Scientist: The target is the cyanophage baseplate Pam3 plug gp18 domain-containing protein.

Target sequence: MKKVIPLVGGESNANYSQLIDLGDYSYQVILHYQQSGQWSLDLIADGDVGEIPTTTVDEDNYVAMGVMLEGGADLVASYGIRKLFGQLFFVGEEATLDNLGSANQLLWFSPDDAVTF

Starting minibinder: QSNLKKSKEAVKEVVDAILKILKKGPDFDEDKVGELLADIYIELAGQPEELKEIAKEVFREFIRIVKNSESMREKFENNKDKLKQYLAAMILAQ

This is the structural model for those sequences.
Amino acid sequence: MKKVIPLVGGESNANYSQLIDLGDYSYQVILHYQQSGQWSLDLIADGDVGEIPTTTVDEDNYVAMGVMLEGGADLVASYGIRKLFGQLFFVGEEATLDNLGSANQLLWFSPDDAVTF
Amino acid sequence: QSNLKKSKEAVKEVVDAILKILKKGPDFDEDKVGELLADIYIELAGQPEELKEIAKEVFREFIRIVKNSESMREKFENNKDKLKQYLAAMILAQ
């Protein structure tokens, strides 16, 4: 299964969150536009996420924290969760404050569709 | 998945071709390079010829992005694995 995670840019959306279903589980996705000029993403479990490891911070169960939206390899590769969560890829133009989600896409690939090469 | 093995080989060859092009600098013809990369991918991935135009548009868009962004070009020139996964994601999203 592959899914486009909807993103919205602009000053009014510089810090926002949404709930999204990725496969069998639900997550809160939090987007922040940083002073560095980059967008970051937090991924928080919304209820049960099975065997996917989380870290609890202020009663929130983080799957990933402070992940920069940039083109390249799987954004959560360092978390070692490919076989349980899958992968995140950012494709298209480099993110700016205003172009997020319009000139670029955030893609989720399920464990069964993961890029392993 | 037998198609995964063919896709892996095709992406590797496309990556190698892109790295050679990037080493020569950013002065390249997007349409010609896009067609060359599509030919490589269609042949090695064993994809139907009908998909060549879609592949050409994907590679043309990638080439346009790296031509117009020094930071994206520098990122991929210095990291073959990032380039490989990025291209695989773009192709497999189609």

Colleague: Nothing here is measured; all structures and effects on binding are a model's predictions.

Scientist: Binder Lys82, in helix 5, rests against target Gly72. Does p.Lys82Ser make it bind better?

Colleague: Yes, predicted binding goes up. Ser82 hydrogen-bonds to the backbone of target Ala73, so a short polar side chain probably suits this loop better than a long, flexible one. The swap is kept.

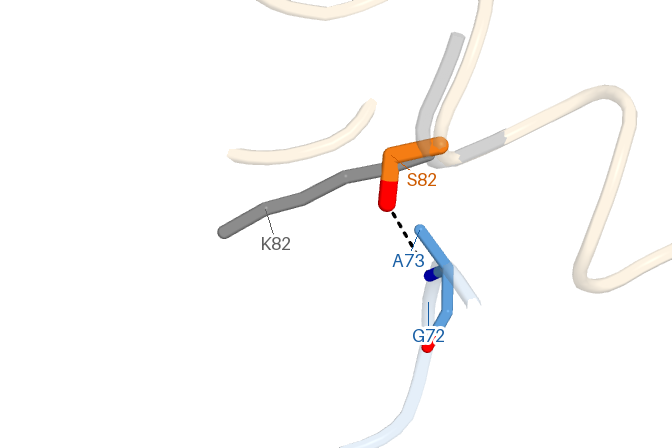
The p.Lys82Ser swap, with the old side chain gray, the new one orange, and target Gly72 and Ala73 blue. These views use one predicted model apiece and draw its polar contacts as dashes; only those that persist from model to model count as bonds in the text.

Scientist: Binder Tyr86, in helix 5, touches target Gly71, Gly72 and Val91 and hydrogen-bonds to the Gly92 backbone. True or false: p.Tyr86Leu weakens binding.

Colleague: True, it is predicted to be far weaker than the best design so far, with no reliable placement on the target. Leucine lacks both the flat ring and the hydrogen-bonding group, and either may matter. Tyr86 stays.

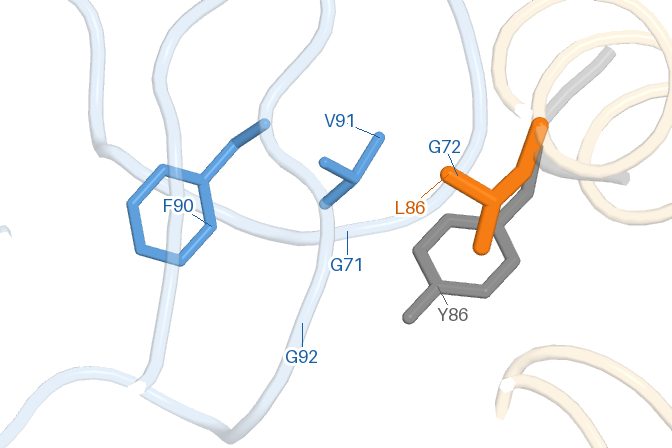
The p.Tyr86Leu swap beside target Gly71, Gly72, Val91 and Gly92.

Scientist: Neighbouring binder Gln85 touches target Ala73 and Phe89 and hydrogen-bonds to the Asp74 backbone. Is p.Gln85Ile a gain, a loss or neutral?

Colleague: A large predicted loss, so it is dropped. No convincing complex emerges, perhaps because isoleucine cannot replace the amide's hydrogen bond.

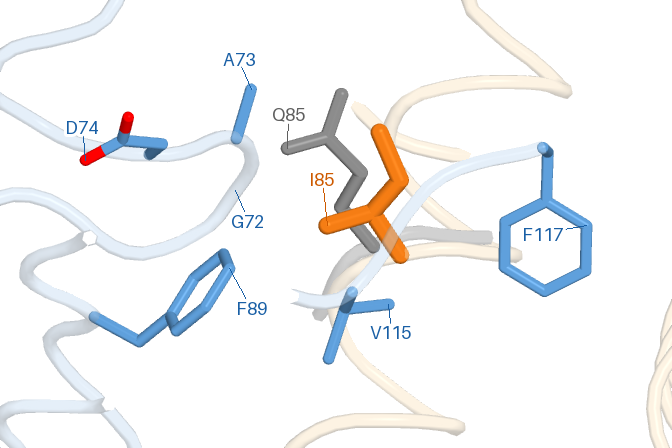
The p.Gln85Ile swap beside target Ala73, Asp74 and Phe89.

Scientist: Back to binder Tyr86, lying against target Gly71, Gly72 and Val91 and bonded to Gly92. How does p.Tyr86His change binding?

Colleague: It boosts modelled binding. His86 keeps that packing, while its hydrogen bond goes to the backbone of target Gly72. Glycines leave the backbone exposed, which plausibly suits a flat ring with a polar edge. His86 joins Ser82.

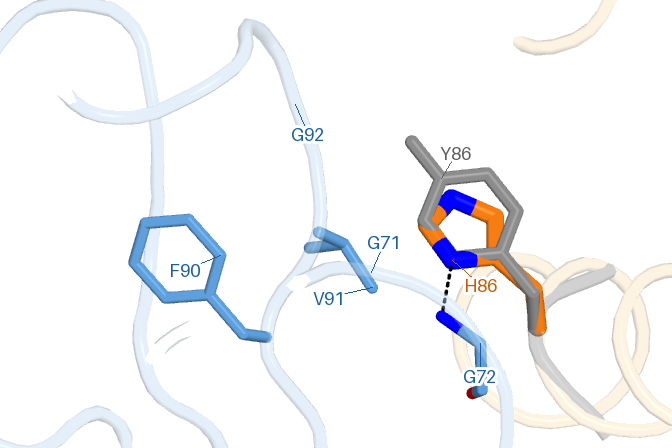
The p.Tyr86His swap beside target Gly71, Gly72, Val91 and Gly92.

Scientist: Binder Lys8 in helix 1 touches target Phe117, Ile65 in helix 3 touches target Gly92 and Glu93, and Phe76 in helix 4 touches target Gly72. What is the expected effect of p.Lys8Gln, p.Ile65Met and p.Phe76Leu together?

Colleague: They are expected to diminish binding greatly, and are discarded. Gln8 adds a hydrogen bond to target Thr116, but Met65 loses target Glu93, Leu76 has no lasting contact, and binder Ser71 and Met72 release target Glu94. The losses may outweigh the gains, though no single swap can be blamed.

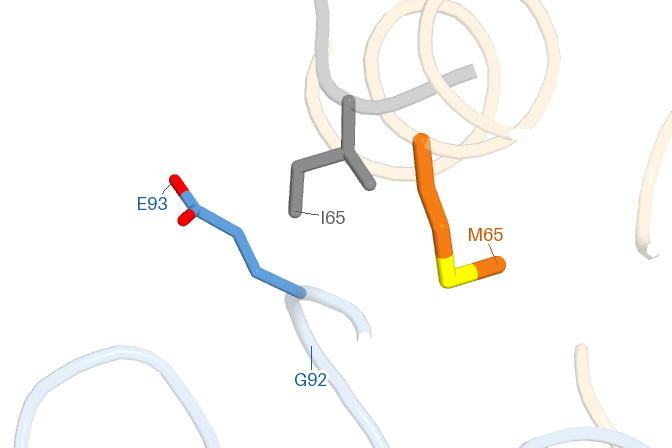
The p.Ile65Met swap beside target Gly92 and Glu93.

Scientist: Binder Ile54, in helix 3, has no lasting contact with the target. Is binding enhanced by p.Ile54Val?

Colleague: No, predicted binding is essentially unaltered. Valine also stays off the target, which likely explains it. Ile54 remains.

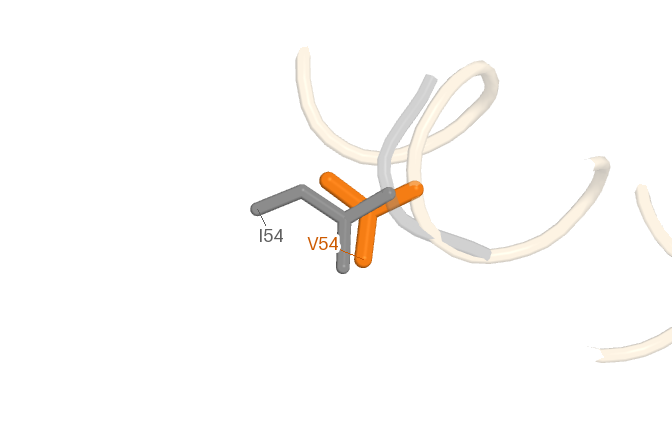
The p.Ile54Val swap, with no target residue near enough to draw.

Scientist: Binder Leu4, in the opening loop, and Val11, in helix 1, touch target Phe117, while Ala89 in helix 5 meets target Phe89. Do p.Leu4Ser, p.Val11Lys and p.Ala89Leu together improve binding?

Colleague: No, this mutant is predicted to bind far worse and is set aside. Its placement is uncertain. It may strip hydrophobic cover from target Phe117, crowd target Phe89, or both.

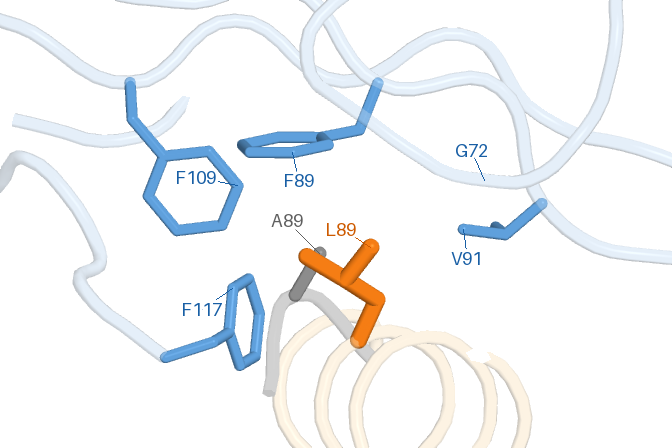
The p.Ala89Leu swap beside target Phe89, Val91 and Phe109.

Scientist: Binder Lys75, in helix 4, forms a salt bridge with target Glu70 and bonds to the Gly71 backbone. Binder Gln85 holds target Ala73 and Asp74, and binder His86 holds target Gly71, Gly72 and Val91. True or false: combining p.Lys75Tyr, p.Gln85Tyr and p.His86Asn weakens binding.

Colleague: True, computed binding becomes much weaker, without a dependable complex, and none is kept. Replacing several polar partners of one target loop probably costs too much, but their shares cannot be separated.

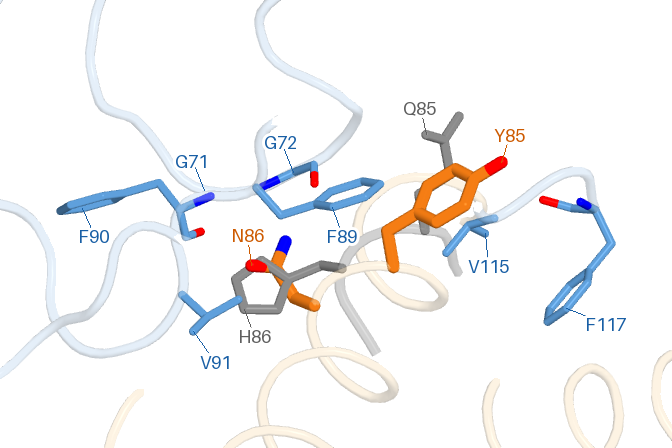
The p.Gln85Tyr and p.His86Asn swaps laid onto the earlier design's pose, beside target Gly71, Gly72, Phe89 and Val91.

Scientist: Binder Ile65 touches target Gly92 and Glu93, His86 touches target Gly71, Gly72 and Val91, and Ala88 in helix 5 touches target Val115 and Phe117. Gain, loss or neutral for p.Ile65Gln, p.His86Ile and p.Ala88Arg together?

Colleague: A large predicted loss, so all are dropped. The model cannot place this mutant reliably. Losing histidine's ring and hydrogen bond could contribute, as could putting a bulky charge beside hydrophobic residues.

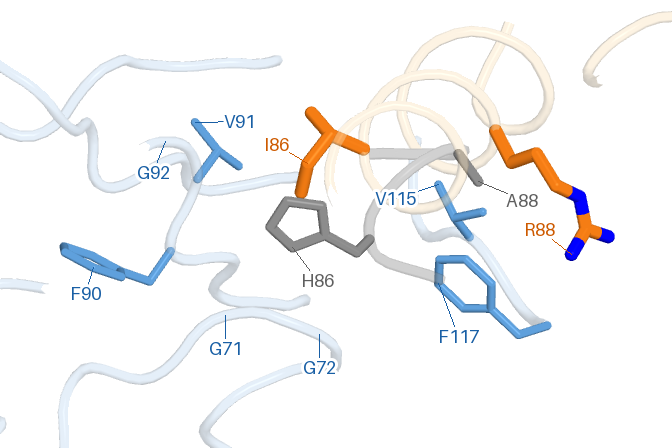
The p.His86Ile and p.Ala88Arg swaps beside target Gly72, Val91, Val115 and Phe117.

Scientist: Binder Gly25 sits in a loop without a persistent target contact. Briefly, how does p.Gly25Ala change binding?

Colleague: It leaves modelled binding about as is, presumably because the added methyl group finds no target partner. Gly25 stays.

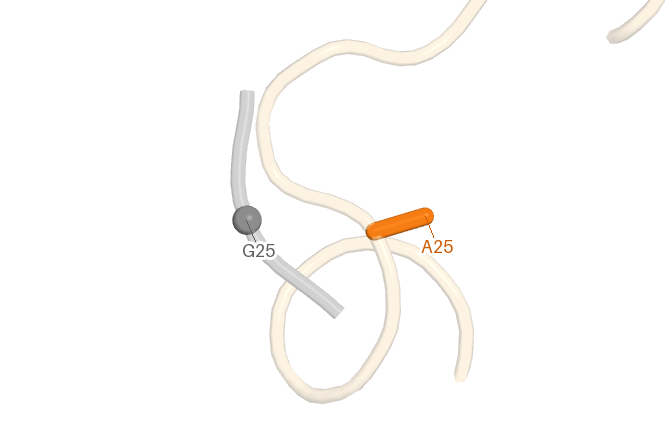
The p.Gly25Ala swap, with the old binder laid onto the new pose and no target residue near enough to draw.

Scientist: Binder Ile65 lies against target Gly92 and Glu93. What is expected of p.Ile65Lys alone?

Colleague: It is expected to diminish binding sharply and is not kept. Lysine touches the same residues but forms no salt bridge, and binder Ser69 and Met72 lose target Glu94. Isoleucine's branched hydrophobic shape may help position those neighbours.

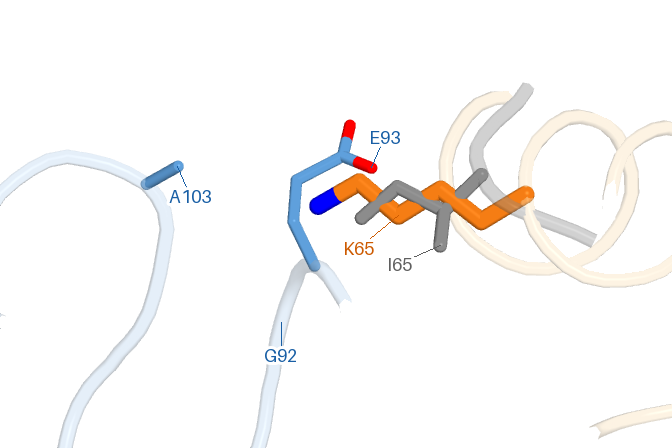
The p.Ile65Lys swap beside target Gly92, Glu93 and Ala103.

Scientist: Binder Ala88 sits against target Val115 and Phe117. Is binding enhanced by p.Ala88Trp?

Colleague: No, predicted binding is diminished, so alanine stays. Tryptophan keeps both partners, and new contacts appear, including binder Lys8 with the backbone of target Thr116. The contacts don't explain the decline; the large ring may be awkward to accommodate.

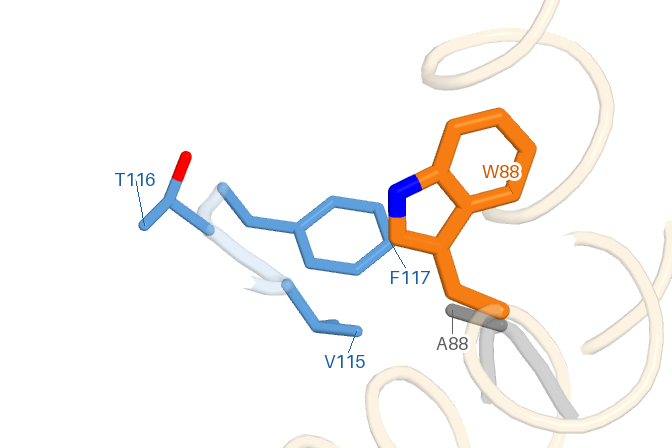
The p.Ala88Trp swap beside target Val115, Thr116 and Phe117.

Scientist: Binder Lys6, in the opening loop, has no lasting target contact, and Lys8 touches target Phe117. Binder Leu92, in helix 5, touches target Phe109 and bonds through its own backbone to target Lys2. Do p.Lys6Phe, p.Lys8Pro and p.Leu92Ala together improve binding?

Colleague: Yes, predicted binding rises, and all three enter the best design so far. Phe6 now lies across target Val115, Thr116 and Phe117, while Pro8 and Ala92 keep their predecessors' contacts. Binder Ala89 gains target Phe109, and binder Ala88 loses target Val115. Extra hydrophobic cover for the target's tail is a plausible reason, but no swap is isolated.

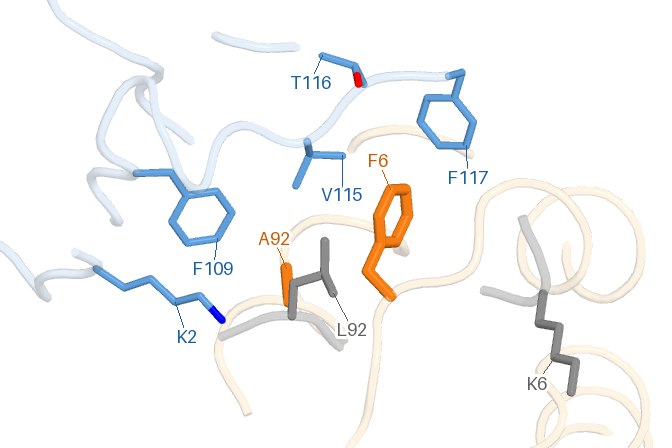
The p.Leu92Ala and p.Lys6Phe swaps beside target Lys2, Phe109, Val115, Thr116 and Phe117.

Scientist: Binder Ala89 now nestles against target Phe89 and Phe109. True or false: p.Ala89Met weakens binding.

Colleague: True, it is predicted to become far weaker, with no trustworthy bound arrangement. There seems to be little room against these strands, which also fits the earlier mutant carrying leucine here. Ala89 remains.

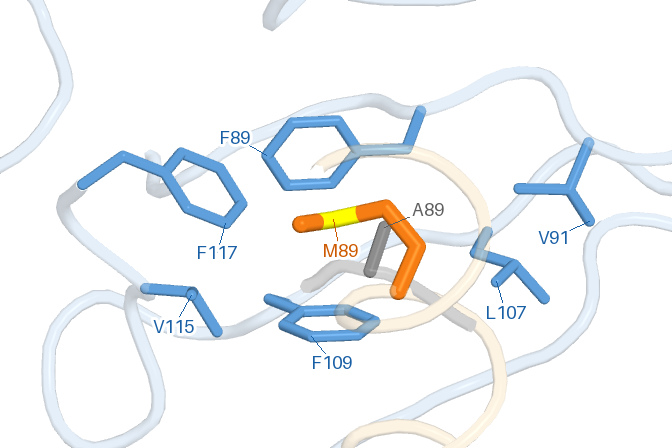
The p.Ala89Met swap beside target Phe89, Val91, Leu107 and Phe109.

Scientist: Binder Val11 and helix 5's Lys84 touch target Phe117, and binder Met72 in helix 4 touches target Glu94. How would you label p.Val11Leu, p.Met72Phe and p.Lys84Met together: gain, loss or neutral?

Colleague: A predicted loss, so none carries forward. Each new residue keeps its partner, while binder Pro8 loses target Phe117 and other contacts shift both ways. These changes give no clear explanation.

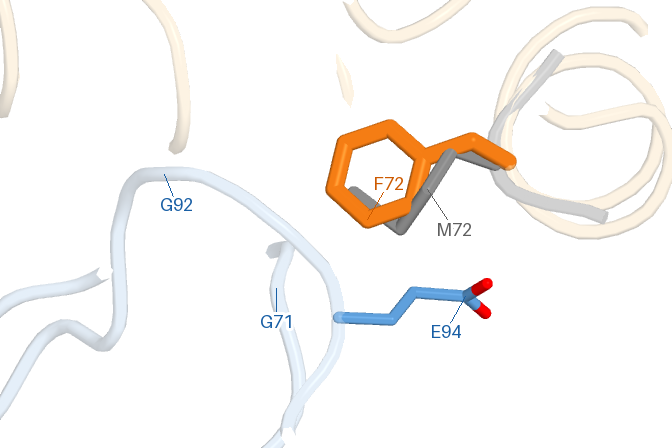
The p.Met72Phe swap beside target Gly71, Gly92 and Glu94.

Scientist: Binder Ala88 still rests on target Phe117. What does p.Ala88Gly do to binding?

Colleague: It erodes computed binding and is dropped. Glycine only grazes Phe117, and binder Pro8 and Val11 lose that ring too. Glycine may also loosen the helix. Given the tryptophan result, a methyl group seems a good fit.

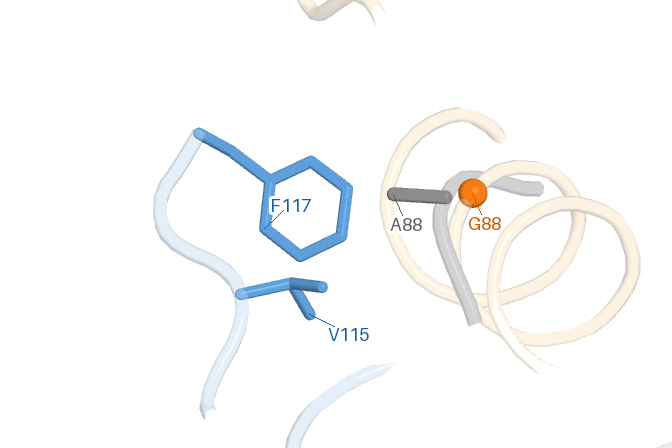
The p.Ala88Gly swap beside target Val115 and Phe117.

Scientist: Which design is best overall?

Colleague: The one carrying p.Lys6Phe, p.Lys8Pro, p.Lys82Ser, p.Tyr86His and p.Leu92Ala. It is predicted to bind far better than the start, with a confidently modelled interface.

Its sequence: QSNLKFSPEAVKEVVDAILKILKKGPDFDEDKVGELLADIYIELAGQPEELKEIAKEVFREFIRIVKNSESMREKFENNKDSLKQHLAAMIAAQ

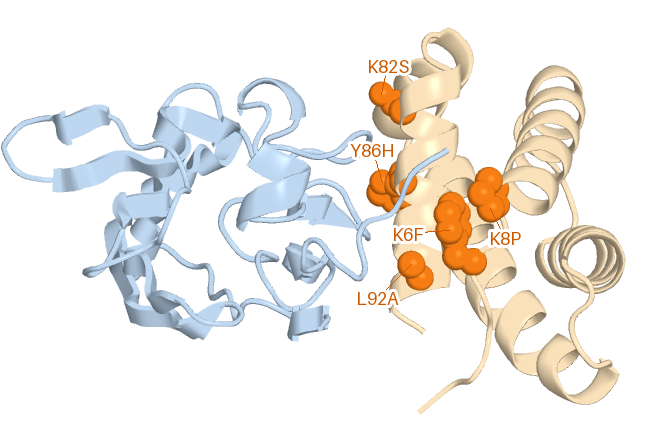
The whole final complex, with the target pale blue, the binder pale orange and side chains that differ from the start as orange spheres.

Scientist: What does this target want from a binder?

Colleague: The predictions favor a close-fitting helix 5. Against the target loop from Gly71 to Asp74, they favor side chains able to hydrogen-bond to backbone: the binder's short Ser82, the amide of Gln85 and the ring of His86. Against target Phe89, Phe109 and Phe117, they favor small binder residues, Ala88 and Ala89.

Around that core, the preferred design covers target Phe117 with nonpolar Phe6, Pro8 and Val11, and sets Ile65 against target Gly92. Binder Lys75 and Arg64 pair with target Glu70 and Glu93, while binder Ser71 and Met72 hold target Glu94, though most of these surrounding roles rest on contacts or combined swaps.

On the binder, the predictions argue against aliphatic replacements at 85 or 86, lysine at 65, extra bulk at 88 or 89, and glycine at 88.